Editing a helical minibinder against the methylaspartate mutase sigma subunit

An exposed leucine on a helix marks the middle of this site on the sigma subunit of an actinomycete methylaspartate mutase. A histidine and an arginine lie one turn further along, and loops border the patch. The binder was a 67-residue miniprotein that laid two helices across it.

Target sequence: MTGTTGSGRGVLVLGVTASDAHSVANQLIAHRLRAEGYTVHNLGACTSIEEFARAVREHPETLAVVVGSLNGHAYDDLRPLPAARAAGELACPVVLGGNLSVGSHKDGGTEDRLRALGVDHVLTGLGDLVPLLHELERRAAAARAPRAG

Starting binder: SMKFASPEALSAYIESLYPRVDELQAMLGEAEEEGASPERIQEIESRLERVVALNKALLDQEKAEAQ

A model of the two together, with the target as the first chain:
């Protein structure tokens, strides 16, 4: 009897922003990503940019950092992101999802401001996450390919 | 475990739950921002927890059946 899904698909760091204690969707996301074959380091709720950076340092093969924000404060929680990226502490793609705009709007909480902080991808729904990660996996594999190809 | 006509039907049902999770998360965030009653917030949280629990169980079922 072979085991379940292998763990060689890639490494992900997952968490919810520093001011946000919501954990129910975070647990579902971790579960789904593991079912897809990813190794997931789930930092959970209330995770600071420094904590994300430390996790990436501990796992330099990390394919992407996946960040959730439900409470409408994503911009404020992500303010340390530009400094972390400039220091080389978060070089991999940063993916942000959750409730970013509807009903929780803060002036400038839109996708454009989040991208300006250094967020590489802003999701509009959970169904888009796995297809995006598959694409990022393909891009990472292509970047490592020998010049013979 | 729930019964589905095919592995594809199970997968499609799983995928259909993600918009429900998205919607409930948006409702919860809005209710919290607007200062809704604790009773209202708990109602939304309970529904979110149930949909998430179902989604996780179906993911486990899908994996087991794909074997």
């Amino acid at each position: 009897m072979t085991g379940t899904t292998g763990s060689g698909r890639g490494v992900l760091v997952l968490g919810v922003t520093a001011s946000d204690a919501h954990s129910v969707a975070n647990q579902l996301i971790a579960h789904r990503l593991r079912a897809e074959g990813y190794t997931v380091h789930n930092l959970g709720a209330c995770t600071s940019i420094e904590e994300f950076a430390r996790a990436v340092r501990e796992h330099p093969e990390t394919l992407a950092v996946v960040v959730g924000s439900l409470n409408g404060h994503a911009y404020d929680d992500l303010r340390p992101l530009p400094a972390a990226r400039a220091a080389g502490e978060l070089a991999c793609p940063v993916v942000l999802g959750g409730n970013l705009s509807v009903g929780s709007h803060k002036d400038g909480g839109t996708e454009d401001r989040l991208r300006a902080l250094g967020v590489d991808h802003v999701l509009t729904g959970l169904g888009d996450l796995v297809p995006l990660l598959h694409e990022l996996e393909r891009r990472a594999a292509a970047a490592r390919a020998p010049r013979a190809g | 475990s729930m019964k589905f006509a095919s592995p594809e039907a199970l997968s499609a049902y799983i995928e259909s739950l993600y918009p429900r999770v998205d919607e409930l998360q948006a409702m919860l965030g809005e209710a919290e921002e607007e200062g809704a009653s604790p009773e209202r917030i708990q109602e939304i949280e309970s529904r979110l927890e149930r949909v998430v629990a179902l989604n996780k169980a179906l993911l486990d079922q899908e994996k087991a059946e794909a074997q």

All structures and binding effects described here were computed, and only experiment could confirm them.

That leucine, the target's Leu28, began surrounded by Tyr18 and Val21 from binder helix 1 and Val52, Asn55 and Lys56 from helix 2. Helix 1 also reached the target's Arg32, Leu126, Leu70 and His22, while helix 2 ran past its Val24 and His31. Each trial edited the best design so far, called the template.

1. With E33L, binding was expected to fall far below the template's. The binder's Glu33, on helix 1, had no steady target contact, yet the leucine variant could not be placed reliably on the target. The contacts do not explain this.

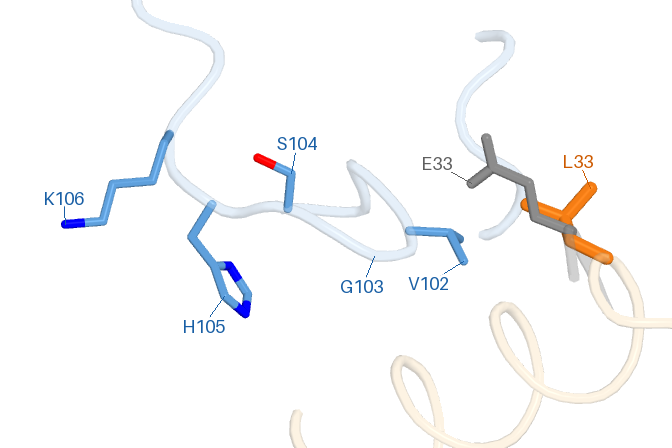
E33L near the target's Val102 to Lys106, with the old side chain gray, the new one orange and target residues blue. The close-ups each come from a single predicted structure, whose polar contacts are dashed; a bond that most other predictions lack is treated as absent in the text.

2. For Q25N+E32D+D60E, the predicted interface was much worse than the template's, and its position was uncertain. The binder's Gln25 had rested on the target's Ala25 and Leu70, while Glu32 and Asp60 had hydrogen-bonded to the target's His22 and His31. Changing side-chain length may have put those bonds out of register, but no edit was isolated.

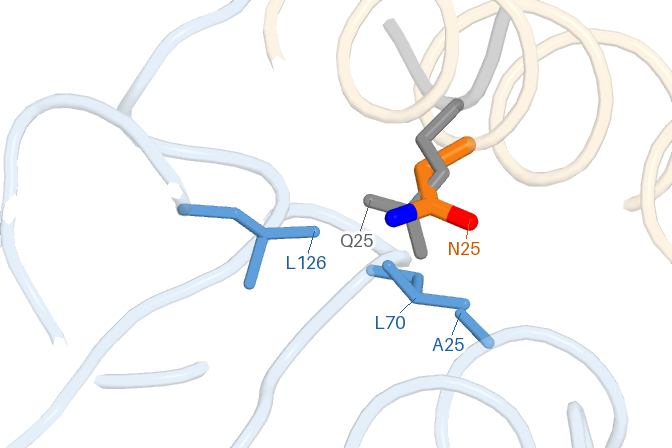
Q25N with the target's Ala25, Leu70 and Leu126.

3. Comparing E15R+V21F+E33A with the template, the predicted advantage went to the template, and the variant found no dependable binding mode. The binder's Glu15 had formed a salt bridge with the target's Arg32, which another arginine would repel. Phenylalanine may also have crowded the space Val21 filled against the target's Leu28 and Leu126. Position 33 had no steady contact to lose.

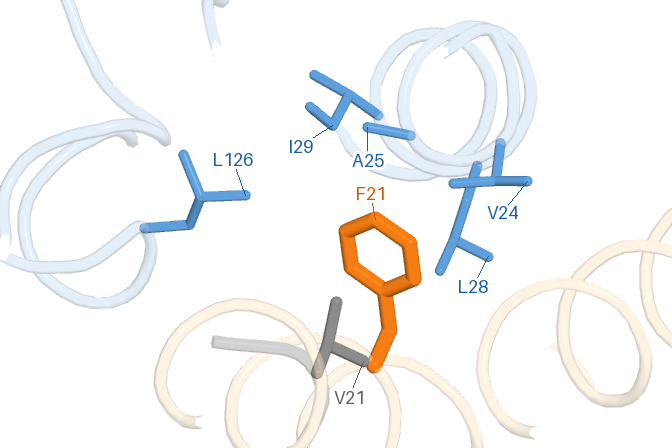
V21F among the target's Val24, Ala25, Leu28, Ile29 and Leu126.

4. Swapped into the template, Q67E left modelled binding about the same. Neither glutamine nor glutamate at the binder's C-terminus made steady contact with the target, so the added charge probably mattered little. The template was unchanged.

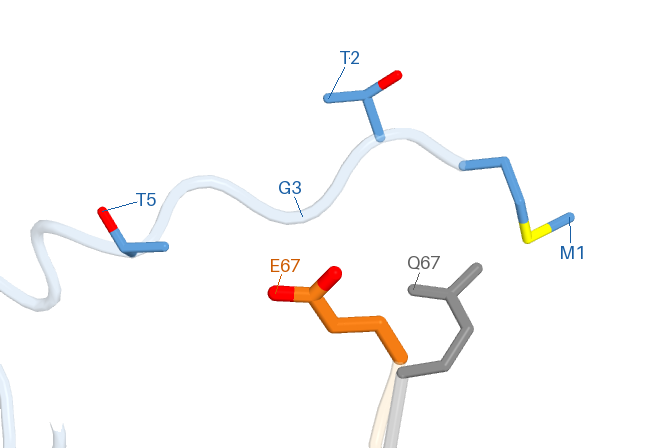
Q67E with the target's Met1, Thr2, Gly3 and Thr5.

5. After E30H+K56M, the binder showed a large gain in predicted affinity, and the variant became the template. Met56, on helix 2, kept lysine's packing on the target's Leu28 and His31 and the hydrogen bond to His31 involving backbone. Methionine offers similar reach without charge, which plausibly suits a place beside leucine. Binder position 30 only grazed the target, at Asn99 and Gly103 before and Asn99 and Val102 after. Position 56 is the more tempting explanation, but the edits were not separated.

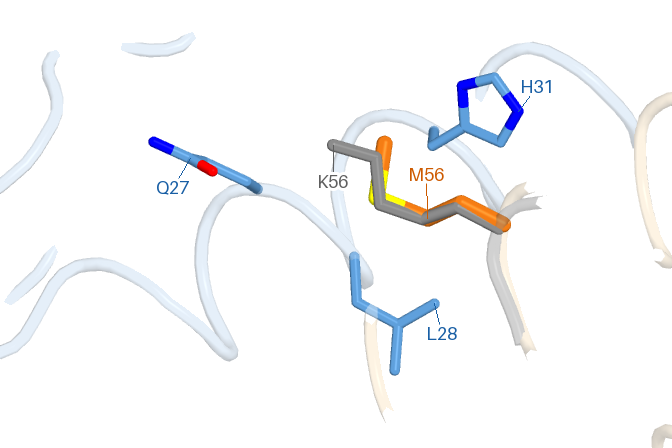
K56M against the target's Gln27, Leu28 and His31.

6. N55A appeared to improve predicted binding and was carried forward. Like asparagine, the binder's Ala55 packed on the target's Leu28. Alanine favors a helix and avoids burying an amide against a hydrocarbon surface, either of which could have helped. The gain came even though the binder's own Leu28 lost its packing on the target's His22.

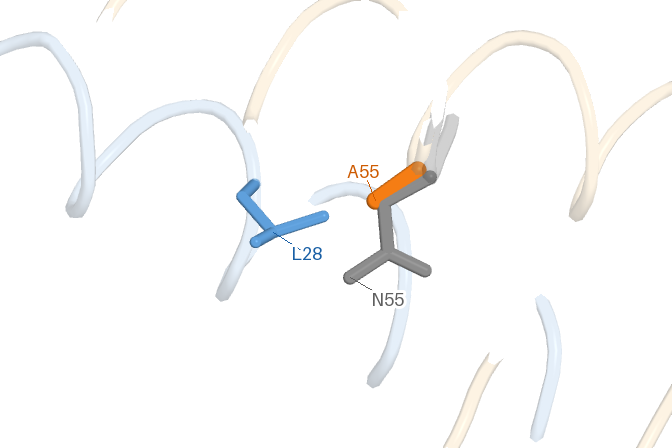
N55A beside the target's Leu28.

7. Once Q25V+A26Y+M56L was introduced, expected binding dropped steeply, and the model could not settle on a complex. The binder's Gln25 had lain on the target's Ala25 and Leu70, Ala26 had skimmed Asn99, and Met56 had covered Leu28 and His31. All the replacements were branched or bulky, so poor fit is a possible cause.

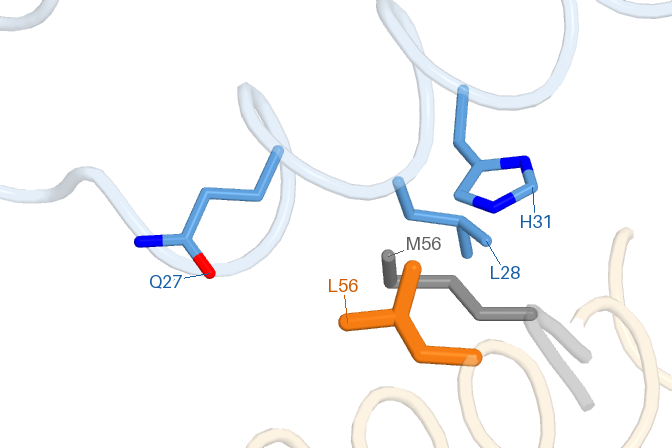
M56L with the target's Gln27, Leu28 and His31.

8. The modelled interface for Y18F+D22E+L48R was far poorer than the template's, with no trustworthy placement. Phenylalanine removed the hydroxyl with which the binder's Tyr18 presumably hydrogen-bonded to the target's Arg32. Glutamate lengthened Asp22, which had bonded to the backbone of the target's Leu126, and arginine brought charge to where Leu48 had packed on the target's Val24. Any of these could have hurt.

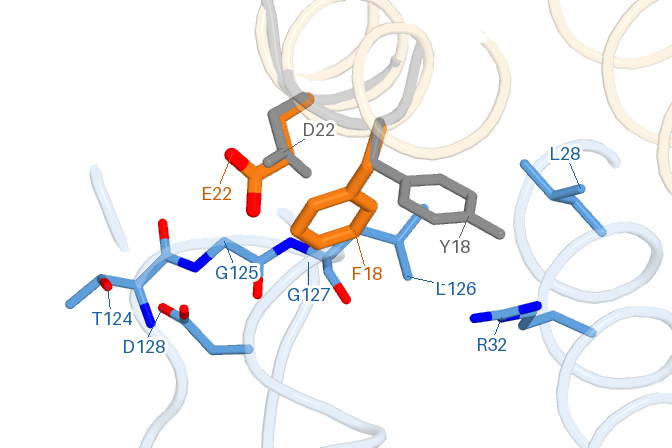
Y18F+D22E, laid onto the earlier design's pose, with the target's Leu28, Arg32 and Thr124 to Asp128.

9. V52M+L59S against the template gave the template a wide predicted lead, and the variant's pose was unresolved. On helix 2, Val52 had nestled against the target's Val24 and Leu28, and Leu59 against its His31 and Arg32. Methionine may have overfilled the first position, while serine would leave little nonpolar surface at the second.

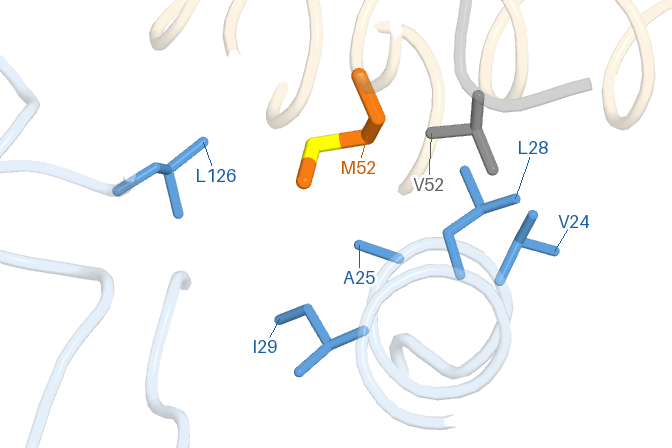
V52M among the target's Val24, Ala25, Leu28, Ile29 and Leu126.

10. Placed in the template, M56R severely impaired computed binding. Arg56 still packed on the target's Leu28 and His31 and kept the hydrogen bond, but the binder's pose shifted. This single edit showed a preference for methionine over arginine, perhaps because a large charged group sits badly here. Keeping the same partners did not ensure the same fit.

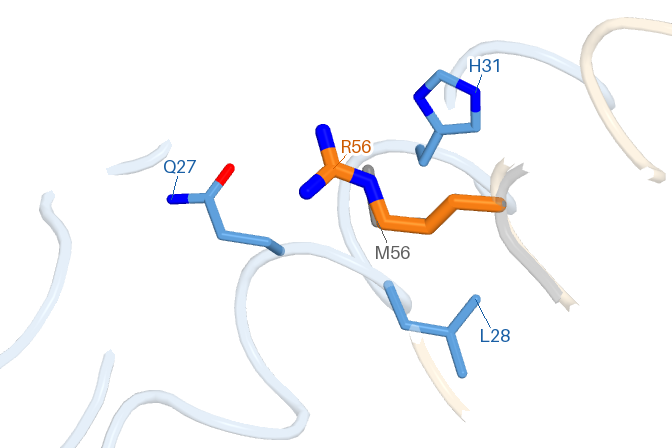
M56R against the target's Gln27, Leu28 and His31.

11. After V52F+L59I, predicted affinity was far lower than the template's, and no convincing complex emerged. Both binder positions stayed hydrophobic, which suggests that shape mattered too. An aromatic ring may not fit against the target's Val24 and Leu28, and isoleucine branches closer to the backbone than the leucine that had reached its His31 and Arg32.

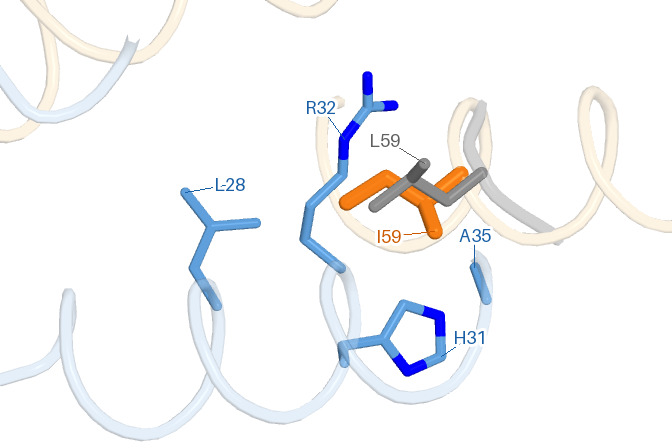
L59I with the target's Leu28, His31, Arg32 and Ala35.

12. D22N+L59M appeared to compromise predicted binding badly, leaving the binder's position in doubt. Asparagine removed the charge from Asp22, and a neutral amide would generally be a weaker acceptor for the backbone of the target's Leu126. Methionine also altered the shape offered to the target's His31 and Arg32. Their separate costs are unknown.

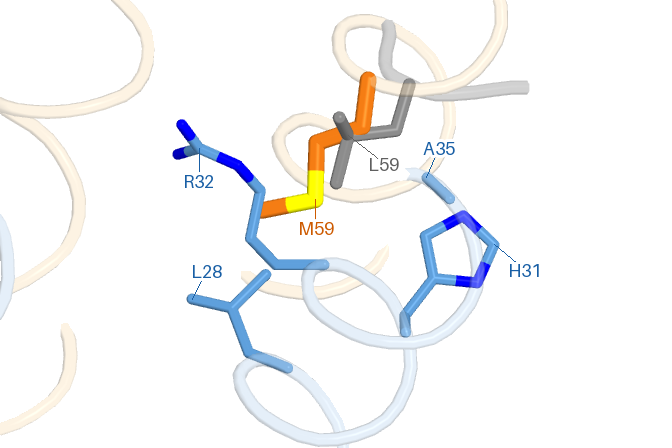
L59M with the target's Leu28, His31, Arg32 and Ala35.

13. With L28Q+E32A, binding was expected to decrease sharply. The binder's Gln28 packed on the target's His22, which its leucine had only brushed, but Ala32 gave up glutamate's hydrogen bond to that histidine and made no steady contact. The binder's Asp22 also stopped packing on the target's Leu126. The new contact seemingly could not repay these losses.

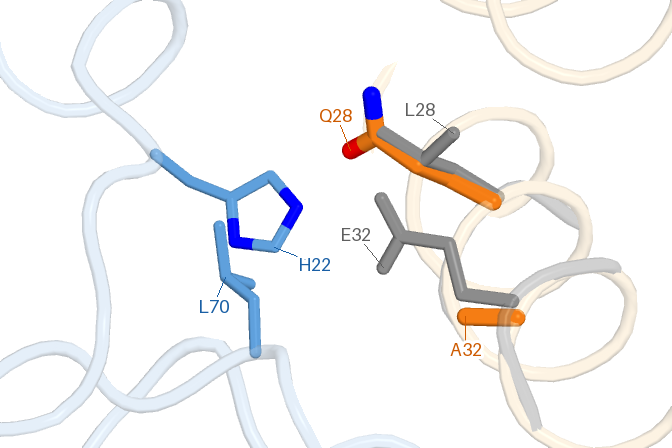
L28Q+E32A with the target's His22 and Leu70.

14. For D22E+H30R+M56I, the computed interface was much worse than the template's. The binder's Glu22 kept aspartate's contacts with the target's Gly125 and Leu126, and position 30 had no steady partner before or after. Ile56 still packed on the target's Leu28 and His31 but lost the hydrogen bond, and the binder's Tyr18 came off the target's Gly127. A β-branched residue at 56 may have disturbed how the helices sat, though it was not tested alone.

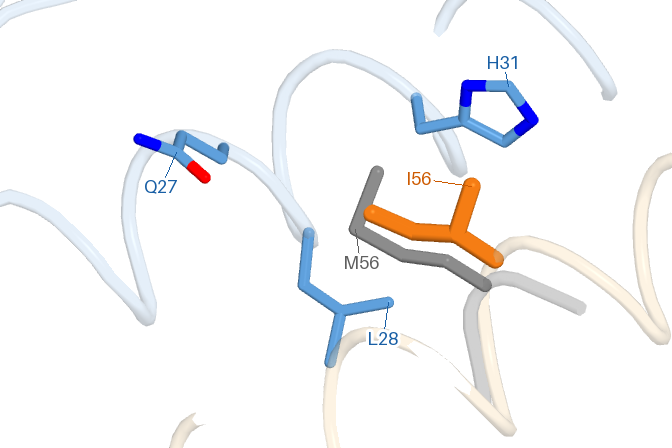
M56I against the target's Gln27, Leu28 and His31.

15. Between Y18D+A26I+A55I and the template, the prediction strongly favored the template. The binder's Asp18 formed a salt bridge with the target's Arg32 and still touched Leu126, but lost tyrosine's packing on Leu28, Arg32 and Gly127. Meanwhile the binder's Glu15 lost its own bridge to Arg32, and Asp22 its packing on Leu126. Ile26 now packed on the target's Asn99, and Ile55 remained on Leu28. In effect one salt bridge replaced another, and the missing ring was probably costly.

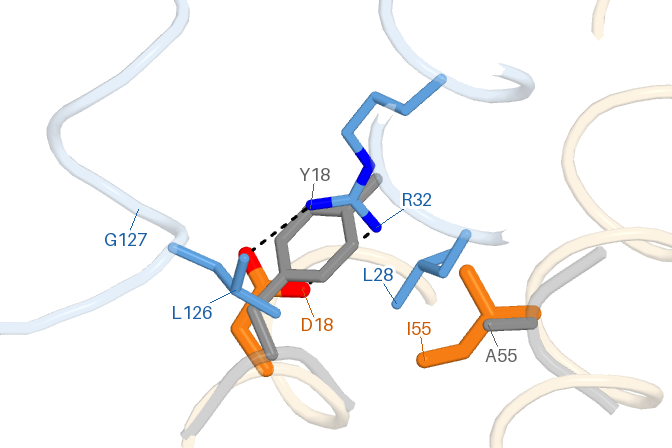
Y18D+A55I with the target's Leu28, Arg32, Leu126 and Gly127.

16. Introduced into the template, D22K+V52L greatly weakened modelled binding, and the variant could not be positioned with confidence. Lysine cannot accept a backbone hydrogen bond from the target's Leu126 as the binder's Asp22 presumably did. Leucine again enlarged binder position 52, facing the target's Val24 and Leu28, where space may be tight.

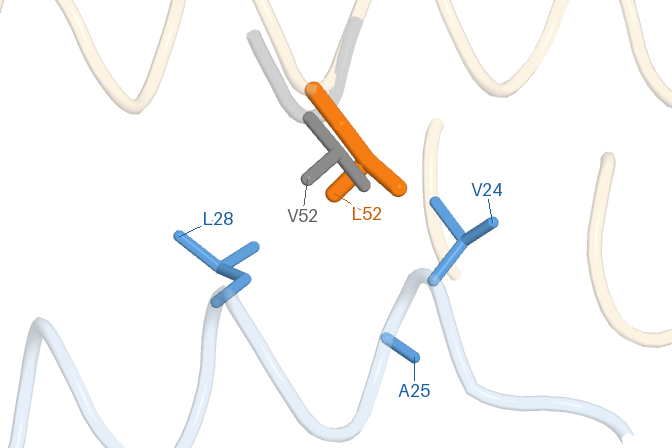
D22K+V52L laid onto the earlier design's pose, showing V52L with the target's Val24, Ala25 and Leu28.

17. After L28I+M56Q, the binder suffered a large loss of predicted affinity and had no well-defined pose. Its Leu28 had only just reached the target's His22, whereas Met56 had packed on the target's Leu28 and His31. Glutamine's polar tip on that surface is a plausible cause, although the isoleucine cannot be excluded.

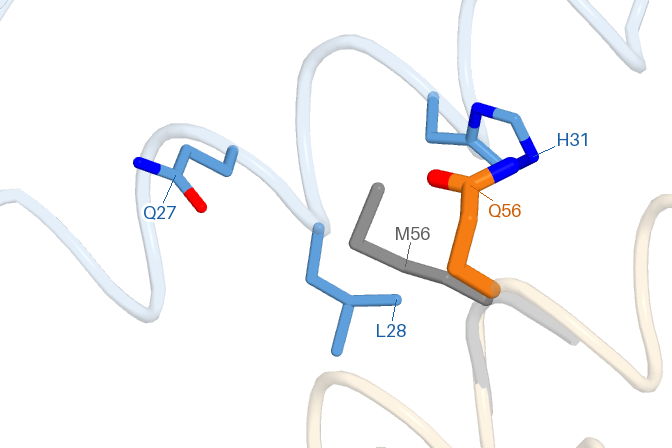
M56Q, laid onto the earlier design's pose, with the target's Gln27, Leu28 and His31.

18. Q25N+E49Q+K63A appeared to strengthen predicted binding, and all three edits entered the template. The binder's Asn25 kept the target's Leu70 but no longer reached Ala25, Gln49 packed on the target's Val24 as glutamate had, and position 63 remained without a steady contact. Removing a charge beside valine may have helped, but the contacts offer no clear explanation. Q25N was also in trial 2, so it was evidently tolerable, at least in this setting.

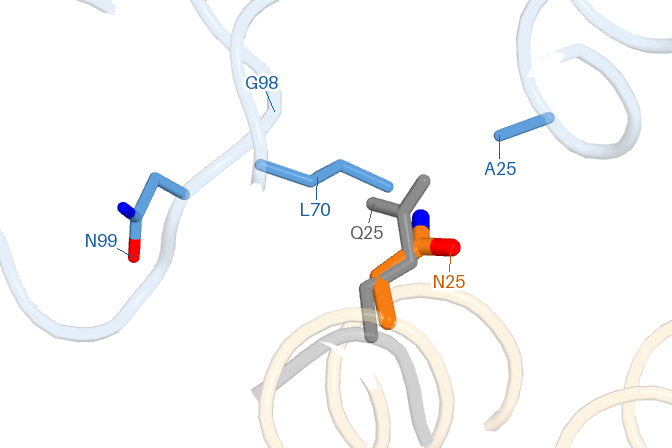
Q25N with the target's Ala25, Leu70, Gly98 and Asn99.

19. With E15D+D22R, binding was expected to fall well below the template's, by a large margin and with no reliable pose. The shorter Asp15 may have struggled to reach the target's Arg32, and arginine at binder position 22 removed the acceptor facing the backbone of the target's Leu126.

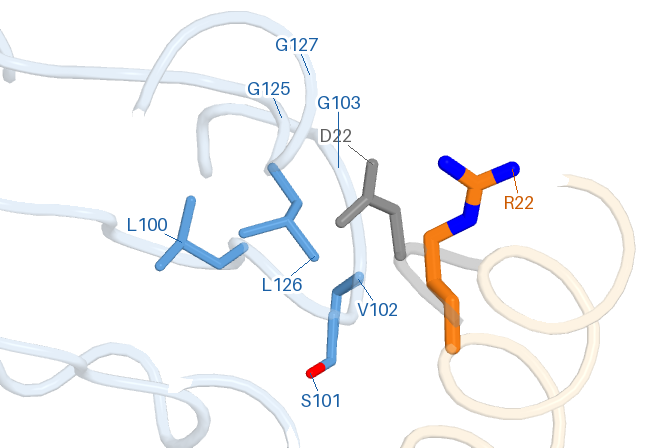
D22R with the target's Leu100 to Gly103 and Gly125 to Gly127.

The best design came from trial 18 and carried Q25N, E30H, E49Q, N55A, K56M and K63A. Its predicted binding was far better than the starting binder's, with a confidently modelled interface.

Final binder: SMKFASPEALSAYIESLYPRVDELNAMLGHAEEEGASPERIQEIESRLQRVVALAMALLDQEAAEAQ

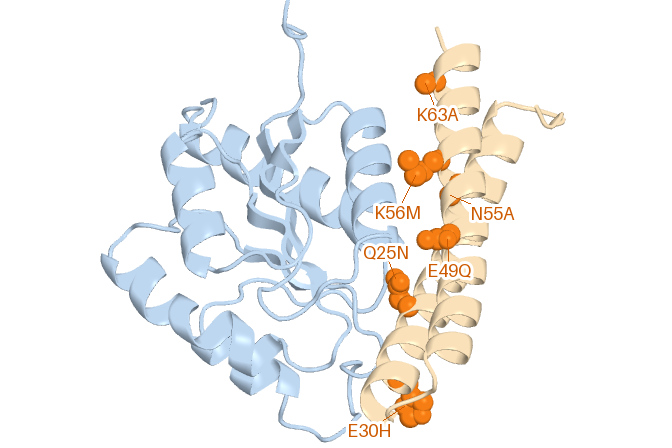
The final complex, with the target pale blue, the binder pale orange and side chains that differ from the start as orange spheres.

The predictions favor a closely fitted, uncharged cover for the target's Val24 and Leu28. On the binder, that means compact Val21 and Val52, small Ala55, Leu48 at the edge, and flexible, nonpolar Met56 reaching on to His31. Tyr18 supplies a ring spanning the target's Leu28, Arg32, Leu126 and Gly127, along with a hydrogen bond to Arg32, and Leu59 lies against His31 and Arg32. Neutral amides at binder positions 25 and 49 suit the rim, beside the target's Leu70 and Val24.

Around this core, the predictions favor keeping the binder's acidic anchors: Glu15 for the target's Arg32, Asp22 for the Leu126 backbone, Glu32 for His22 and Asp60 for His31. They argue against arginine at binder position 56 and, since most edits came in groups, more tentatively against polar or branched residues there, extra bulk at 21, 52 or 55, replacing Tyr18 or Leu59, and changing an anchor's charge or length. Even a position without steady contacts can matter, as leucine at 33 was predicted to be very costly.